Scientist: Here are the two chains, each numbered sequentially from its first residue, so the nanobody doesn't follow an antibody numbering scheme.
Target, a bacterial VRR-NUC domain-containing protein (possibly one domain of it): MSNGVVEGFNPAKKPKKREFKIEDYLKEQVEKIGGKCYKFVSPGYDGMPDRIVVFSGCVIFVETKRPGKKPRALQKIRLEELQMQGVITAVVSTKKEADFIVDFLSTRYWRT
Starting binder, a nanobody: EVQLVESGGGLVQAGGSLRLSCVASGIIIRYHVMAWYRQPPGNERDWVATIRGSRTDYADSVKGRFTVSRDNAKNTLYLQMNSLEPEDTATYYCWDLNYQIWGQGTLVTVSS
Where on the target does the binder sit?

Colleague: On a largely greasy surface. Target helices supply Leu79, Gln83, Met84, Glu97, Phe100, Ile101 and Phe104, strands supply Ile60, Thr89, Ala90 and Val91, and loops supply Gly86, Ile88 and the tail from Arg108 to Thr112. The binder's CDR3 runs along Thr89 to Val91 and the Phe100 to Phe104 helix, while CDR1 and CDR2 cover Gln83, Ile88 and Phe104. Every structure and every verdict on binding here is computed, not measured. "The template" means the best design so far.

Scientist: Start with Val33 to Pro in CDR1 plus Gln100 to Asn in CDR3. Does the pair improve binding, or is it a liability?

Colleague: It's a serious liability, by prediction. In the template, Val33 rests against the target's Ile88 and Phe104, and Gln100 against its Glu97. With both mutations, the model no longer places either residue confidently. Proline's rigid backbone may disturb CDR1, but the pair can't be separated. The template is unchanged.

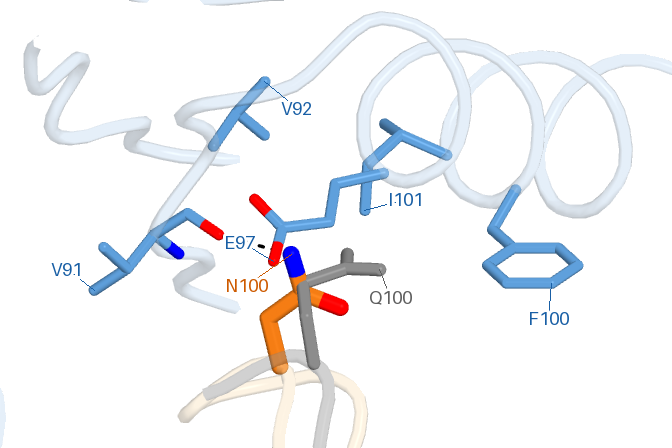
Close-up of Gln100 to Asn near target residues Glu97, Phe100 and Ile101, with the old side chain gray, the new one orange and the target blue. These views use one predicted model apiece and draw its polar contacts as dashes; the text follows the consensus of the predictions, so the two can differ.

Scientist: Next, Tyr31 to Glu in CDR1 with Asn98 to Asp in CDR3. Can this variant out-bind the template?

Colleague: No, it is predicted to fall far short. Tyr31 lies over the target's Gln83 and Met84. Asn98 hydrogen-bonds to Thr89, and its backbone pairs with that of Val91. Neither replacement gets a confident placement. Two new negative charges may be costly to bury here, though which one matters more is unknown. The template stands.

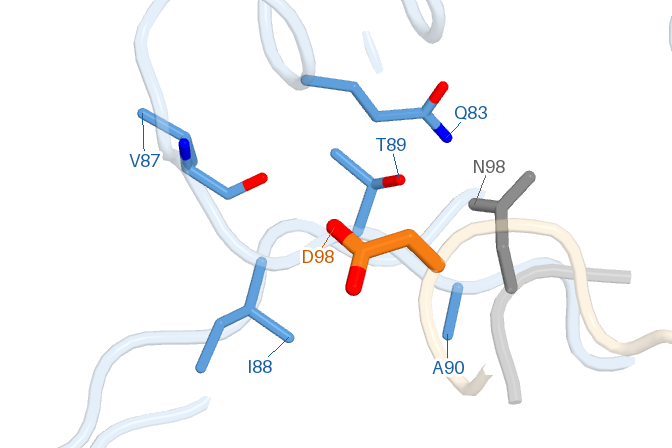
Close-up of Asn98 to Asp near target residues Gln83, Thr89 and Ala90.

Scientist: Two CDR3 mutations now, Leu97 to His and Gln100 to Asn. Classify their effect on binding to the target: increased, decreased or unchanged?

Colleague: Decreased, and by a lot, in the predictions. Leu97 sits against Ile101 and Phe104 of the target, and Gln100 against Glu97. Both contacts lose their confident placement. Polar histidine is probably a poor substitute for leucine on such a greasy patch, but Asn100 could share the blame. We keep the template.

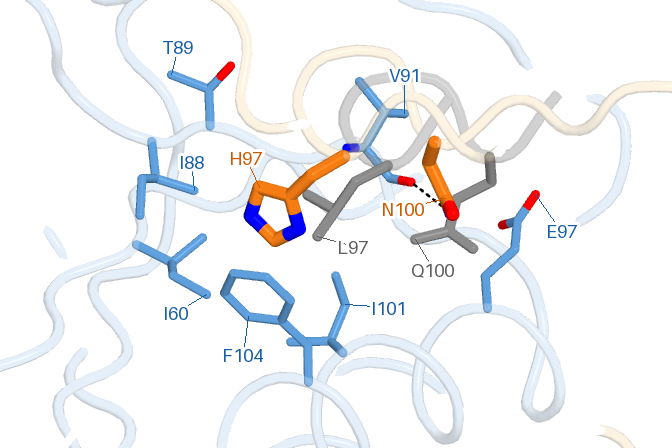
Close-up of Leu97 to His and Gln100 to Asn near target residues Glu97, Ile101 and Phe104.

Scientist: Then a single mutation at the same CDR3 position, Leu97 to Val. Is binding gained or reduced?

Colleague: Reduced, according to the model, though less drastically. Leucine lies firmly against Ile101 and Phe104, whereas valine only grazes them, along with Thr89 and Ala90. Nothing else changes, so the loss belongs to this mutation. Valine is still greasy but smaller, and probably fills the space less well. Leu97 remains.

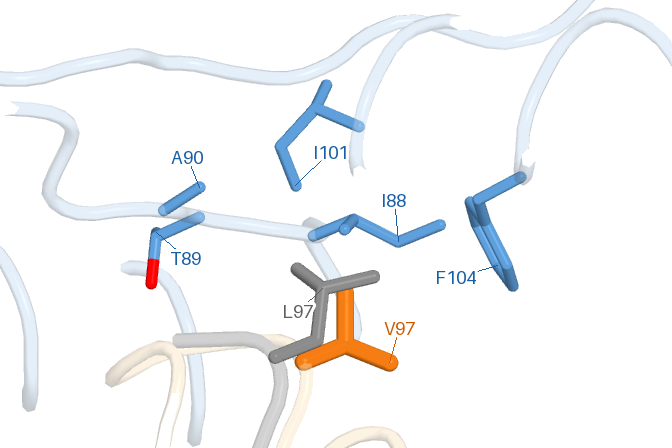
Close-up of Leu97 to Val near target residues Thr89, Ala90, Ile101 and Phe104.

Scientist: Over to CDR2, with Arg52 to Ser and Arg55 to Asp. Where does this variant land relative to the template?

Colleague: Below it, by prediction. Arg52 lies along the target's Ile88, and serine hardly reaches it. Arg55 starts with only slight contact to Arg108 and Thr112, and Asp55 gains a salt bridge to Arg108. That opposite-charge pairing makes sense, yet it apparently doesn't offset the costs elsewhere. Both arginines stay.

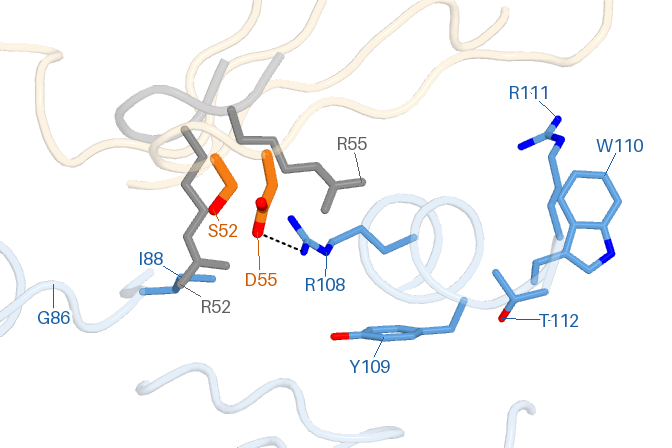
Close-up of Arg52 to Ser and Arg55 to Asp near target residues Ile88, Arg108 and Thr112.

Scientist: Evaluate Tyr99 to Ala in CDR3: better binder, worse binder, or equivalent?

Colleague: A much worse binder, as modelled. Tyr99 covers the target's Val91, and with alanine there the model loses its confidence in the placement. This is a single mutation, so the drop is attributable to it. The likely reason is the missing aromatic ring, since alanine has little surface to offer. Tyr99 stays in the template.

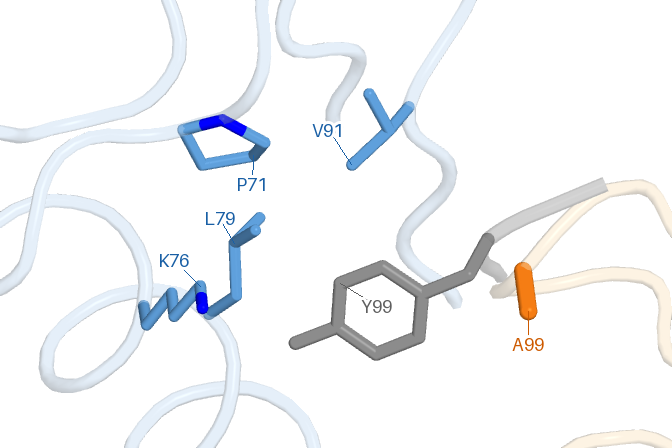
Close-up of Tyr99 to Ala near target residues Lys76, Leu79 and Val91.

Scientist: Now Asp57 to Ser in CDR2 together with Leu97 to Phe in CDR3. Does that improve binding, or is it a liability?

Colleague: It improves predicted binding. Asp57 has no steady contact with the target, while Ser57 hydrogen-bonds to the backbone of Tyr109. Phe97 keeps Ile101 and Phe104 and adds Ile60, Ile88 and Leu105. The larger ring plausibly suits this greasy pocket, but the two gains aren't separated. Both mutations go into the template.

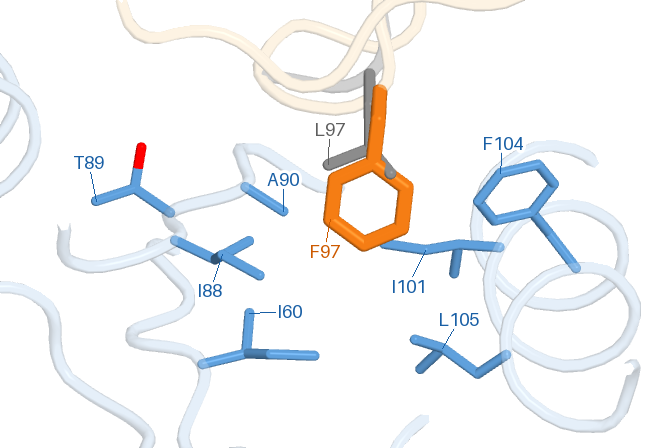
Close-up of Leu97 to Phe near target residues Ile60, Ile88, Ile101, Phe104 and Leu105.

Scientist: From that new template, take Phe97 to Pro and Asn98 to Thr, neighbors in CDR3. Can the variant out-bind it?

Colleague: No, the prediction puts it lower. Thr98 keeps the hydrogen bonds to Thr89 and the backbone pairing with Val91, and even adds a bond to Gln83. Pro97, however, only skims Ala90 and Ile101, losing the firm contacts Phe97 made. The lost aromatic bulk is the likelier problem, though the mutations came together. Phe97 and Asn98 remain.

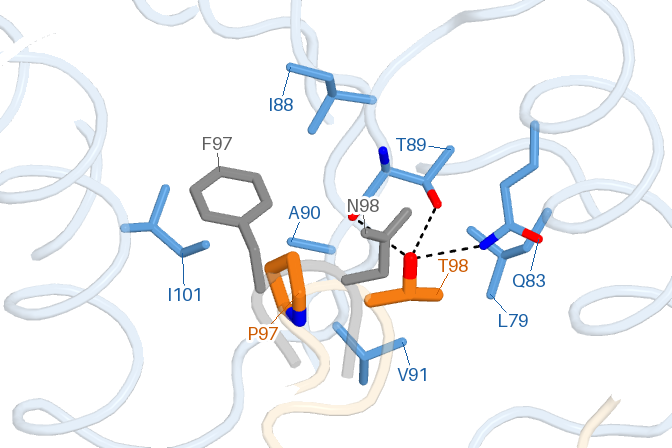
Close-up of Phe97 to Pro and Asn98 to Thr near target residues Gln83, Thr89, Ala90 and Ile101.

Scientist: Arg52 to Glu in CDR2 with Gln100 to Asn in CDR3: classify the effect on binding as increased, decreased or unchanged.

Colleague: Strongly decreased, in the model's view. Arg52 lies against the target's Ile88, and Gln100 against Glu97 and Ile101. Neither new side chain is placed with confidence. One mutation reverses a charge and the other shortens a side chain, and the result can't say which does the harm. The template doesn't change.

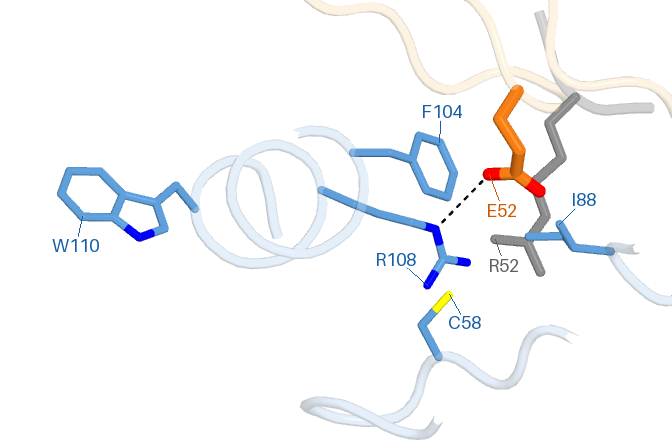
Close-up of Arg52 to Glu near target residues Ile88, Arg108 and Trp110.

Scientist: Val33 to Leu in CDR1 and Tyr99 to Trp in CDR3. Is binding gained or reduced?

Colleague: Gained, by prediction. Leu33 keeps Phe104 but gives up Ile88. Trp99 holds on to Val91 and spreads over Lys76, Leu79 and Gln83 as well. Tryptophan's larger aromatic surface is the plainer explanation, but Leu33 arrived with it, so the credit stays shared. The template now carries Leu33 and Trp99, plus Ser57 and Phe97.

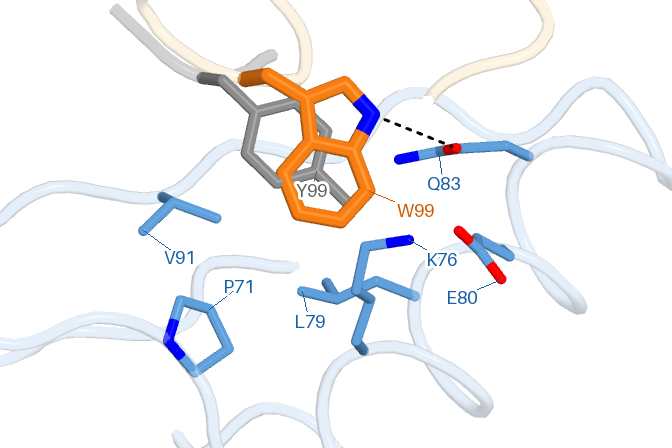
Close-up of Tyr99 to Trp near target residues Lys76, Leu79, Gln83 and Val91.

Scientist: His32 to Gln in CDR1 and Phe97 to Trp in CDR3. Where does this one land relative to the template?

Colleague: Below it, the model expects. Gln32 still touches the target's Gln83 but loses the hydrogen bond His32 makes. Trp97 keeps all of Phe97's neighbors, adds Ala90, and hydrogen-bonds to the backbone of Thr89. On contacts alone position 97 looks richer, so they don't fully explain the drop. His32 and Phe97 stay.

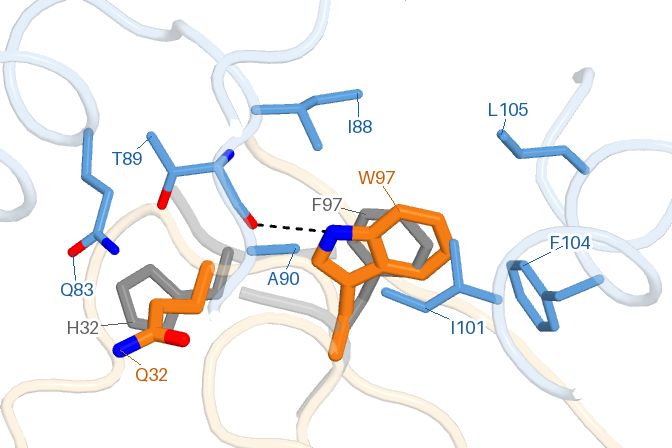
Close-up of His32 to Gln and Phe97 to Trp near target residues Gln83, Thr89, Ala90 and Phe104.

Scientist: Evaluate Ser57 to Asn in CDR2 with Trp95 to Val in CDR3: better binder, worse binder, or equivalent?

Colleague: A worse binder, by prediction. Asn57 trades the hydrogen bond to Tyr109's backbone for one to Arg111's, and also lies against Arg111. Val95 keeps Phe100 but loses Phe104. Giving up tryptophan's broad aromatic surface probably costs something, though Asn57 may contribute too. The template keeps Ser57 and Trp95.

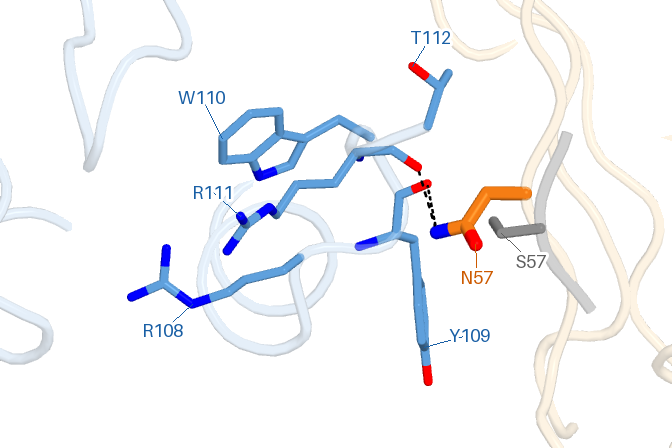
Close-up of Ser57 to Asn near target residues Tyr109, Trp110 and Arg111.

Scientist: Tyr31 to Leu in CDR1 and Phe97 to Leu in CDR3. Does the pair improve binding, or is it a liability?

Colleague: A large liability, as predicted. Leu31 keeps Gln83 and Met84 but loses Gly86. Leu97, the starting residue at that position, touches only Ala90 and Phe104, where Phe97 also reaches Ile60, Ile88, Ile101 and Leu105. Two aromatic rings are gone at once, which may explain the size of the drop without dividing it between them. Both aromatics stay.

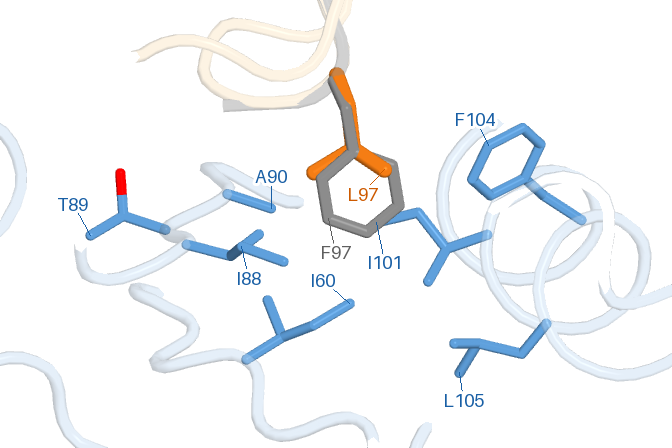
Close-up of Phe97 to Leu near target residues Ile60, Ile88, Ala90, Ile101 and Phe104.

Scientist: Thr50 to Trp in CDR2 and Asn98 to Gln in CDR3. Can this variant out-bind the template?

Colleague: No, it is predicted to fall short. Locally both look busy: Trp50 keeps its hydrogen bond to Tyr109's backbone and covers Tyr109, Trp110 and Thr112, while Gln98 bonds to Gln83 and Thr89. But the whole pose shifts, and Ser57 loses its hydrogen bond while Trp95 loses Phe104. The added bulk may force that shift. Thr50 and Asn98 remain.

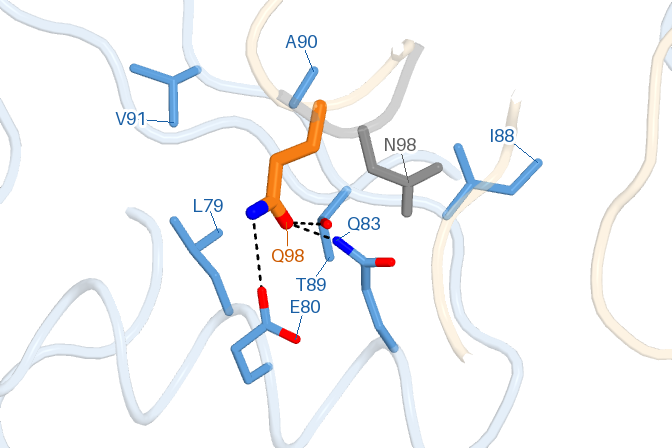
Close-up of Asn98 to Gln near target residues Leu79, Gln83, Thr89 and Ala90.

Scientist: Two in CDR2, Arg52 to Lys and Ser57 to Gly. Classify the effect: increased, decreased or unchanged?

Colleague: Decreased, by prediction. Lys52 still lies on Ile88 and gains a hydrogen bond to the backbone of Gly86. Gly57 has no side chain to hold Tyr109's backbone, and nearby Thr50 loses its own bond there as well as its contact with Trp110. The missing hydroxyl is a reasonable suspect, not a proven one. The template is unchanged.

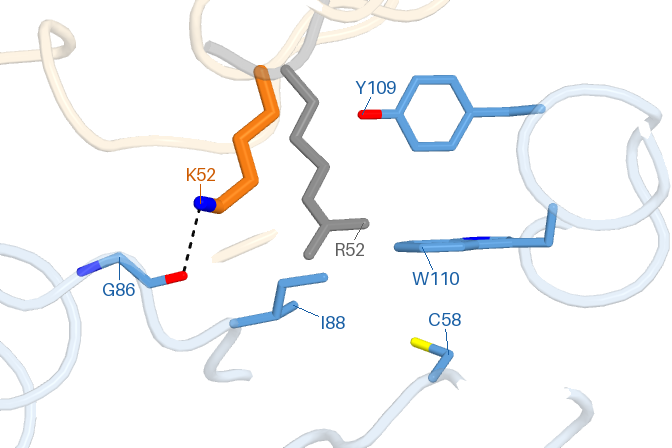
Close-up of Arg52 to Lys near target residues Gly86, Ile88 and Trp110.

Scientist: A single CDR2 mutation, Arg55 to Phe. Is binding gained or reduced?

Colleague: Gained, the model predicts, and this mutation alone accounts for it. In the current template Arg55 touches only Thr112. Phe55 covers Trp110, Arg111 and Thr112, and Leu33 and Thr50 pick up contacts with Trp110 and Tyr109. An aromatic ring probably suits this tail, with its own tryptophan, better than a charged chain. Phe55 joins the template.

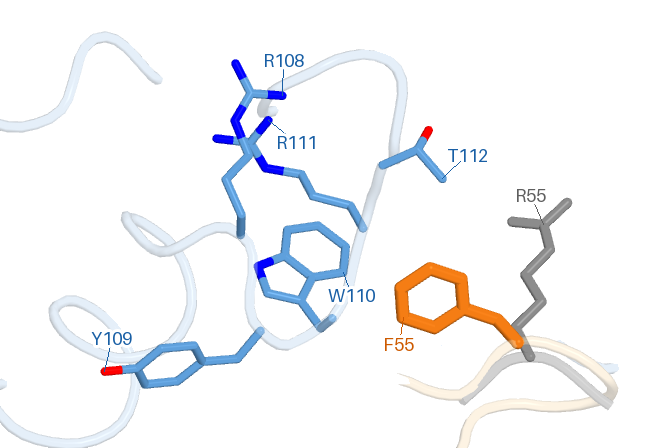
Close-up of Arg55 to Phe near target residues Trp110, Arg111 and Thr112.

Scientist: Tyr31 to His and Leu33 to Ile, both in CDR1. Where does the variant land relative to the template?

Colleague: Far below it, by prediction. His31 still touches Met84 and Gly86 and adds Gln83. Ile33 keeps Phe104 and gains Ile88 but loses Trp110, and Thr50 and Phe55 let go of Trp110 too. Such mild swaps don't obviously account for so large a drop, and the contacts show only that the tail is held less well. Tyr31 and Leu33 stay.

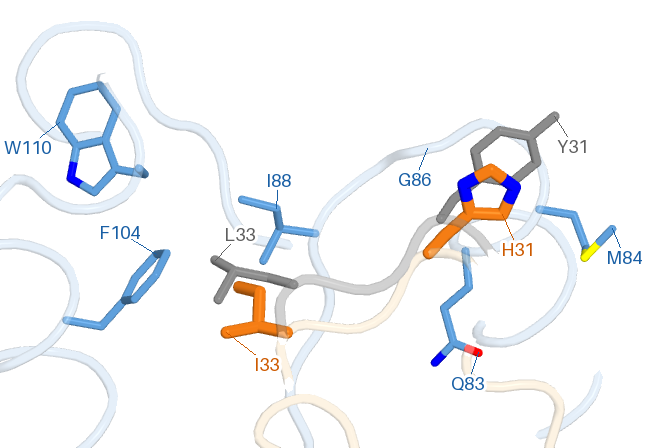
Close-up of Tyr31 to His and Leu33 to Ile near target residues Met84, Gly86, Ile88, Phe104 and Trp110.

Scientist: Evaluate Arg52 to Lys with Phe55 to His, both in CDR2: better binder, worse binder, or equivalent?

Colleague: A much worse binder, as computed. Lys52 keeps Ile88 but loses Arg52's hydrogen bond to the backbone of Trp110. His55 bonds to Thr112's backbone, yet no longer covers Trp110 or Arg111. The smaller, more polar ring probably grips this tail less well, though Lys52 may add to the loss. Arg52 and Phe55 remain.

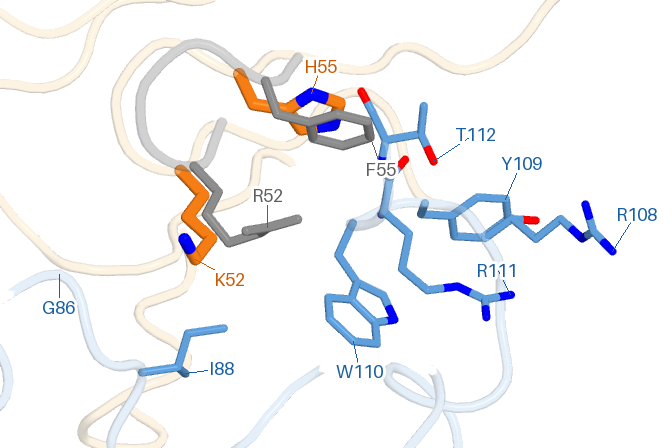
Close-up of Arg52 to Lys and Phe55 to His near target residues Ile88, Trp110, Arg111 and Thr112.

Scientist: Phe55 to Ser in CDR2 and Phe97 to Tyr in CDR3. Does that improve binding, or is it a liability?

Colleague: A severe liability, by prediction. Phe55 covers Trp110 to Thr112, and Phe97 fills the pocket around Ile88, Ala90, Ile101, Phe104 and Leu105. Neither replacement is placed confidently. Serine gives up the ring and tyrosine brings a hydroxyl into a greasy pocket. Either could hurt, and the pair doesn't say which. The template holds.

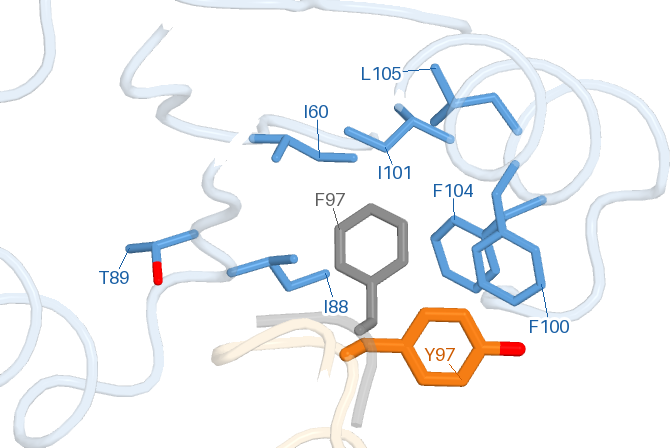
Close-up of Phe97 to Tyr near target residues Ile60, Ile88, Ile101, Phe104 and Leu105.

Scientist: So which design finishes on top?

Colleague: The one completed by Arg55 to Phe. It carries Leu33, Phe55, Ser57, Phe97 and Trp99, and is predicted to bind far better than the start, with a confidently modelled interface.
Final binder: EVQLVESGGGLVQAGGSLRLSCVASGIIIRYHLMAWYRQPPGNERDWVATIRGSFTSYADSVKGRFTVSRDNAKNTLYLQMNSLEPEDTATYYCWDFNWQIWGQGTLVTVSS

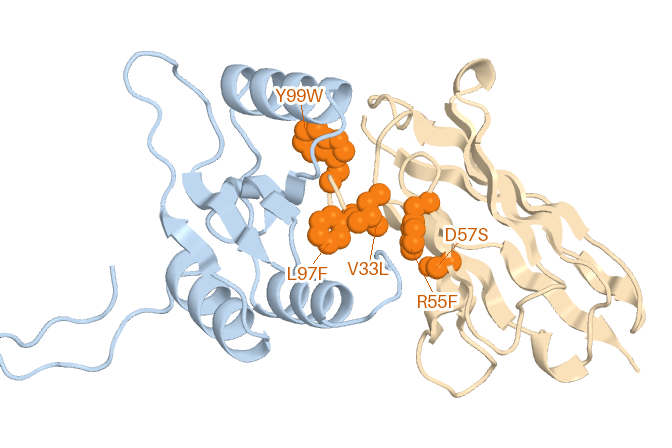
The whole final complex, with the target pale blue, the binder pale orange and the side chains that differ from the start shown as orange spheres.

Scientist: What does this target want from a binder, then?

Colleague: The predictions favor large aromatics at three places. Position 97 wants phenylalanine in the pocket lined by Ile88, Ile101 and Phe104: valine alone is worse than leucine, and proline, tryptophan, leucine and tyrosine all appear in losing pairs once Phe97 is in place. Position 99 needs a broad ring over Val91 and Leu79. Alanine clearly fails there, while tryptophan's benefit came alongside Leu33. Position 55 favors phenylalanine against the Trp110 to Thr112 tail, the one gain pinned to a single mutation.

Scientist: And the polar positions?

Colleague: Keep Asn98 for Thr89, His32 for Gln83, and a small hydroxyl such as Ser57 for Tyr109's backbone. Thr50 and Arg52 also look worth keeping, as does Trp95 over Phe100 and Phe104. The evidence for all of these comes from paired mutations, so it's softer.

Scientist: What should be avoided?

Colleague: Shrinking the aromatics, first of all. Be wary of acidic residues at 31, 52 and 98, proline at 33 or 97, and asparagine at 100, since every variant with one of these is predicted to be worse, though always with a partner mutation. And don't simply count contacts: Trp97 and Trp50 both gain them in variants that still rank lower.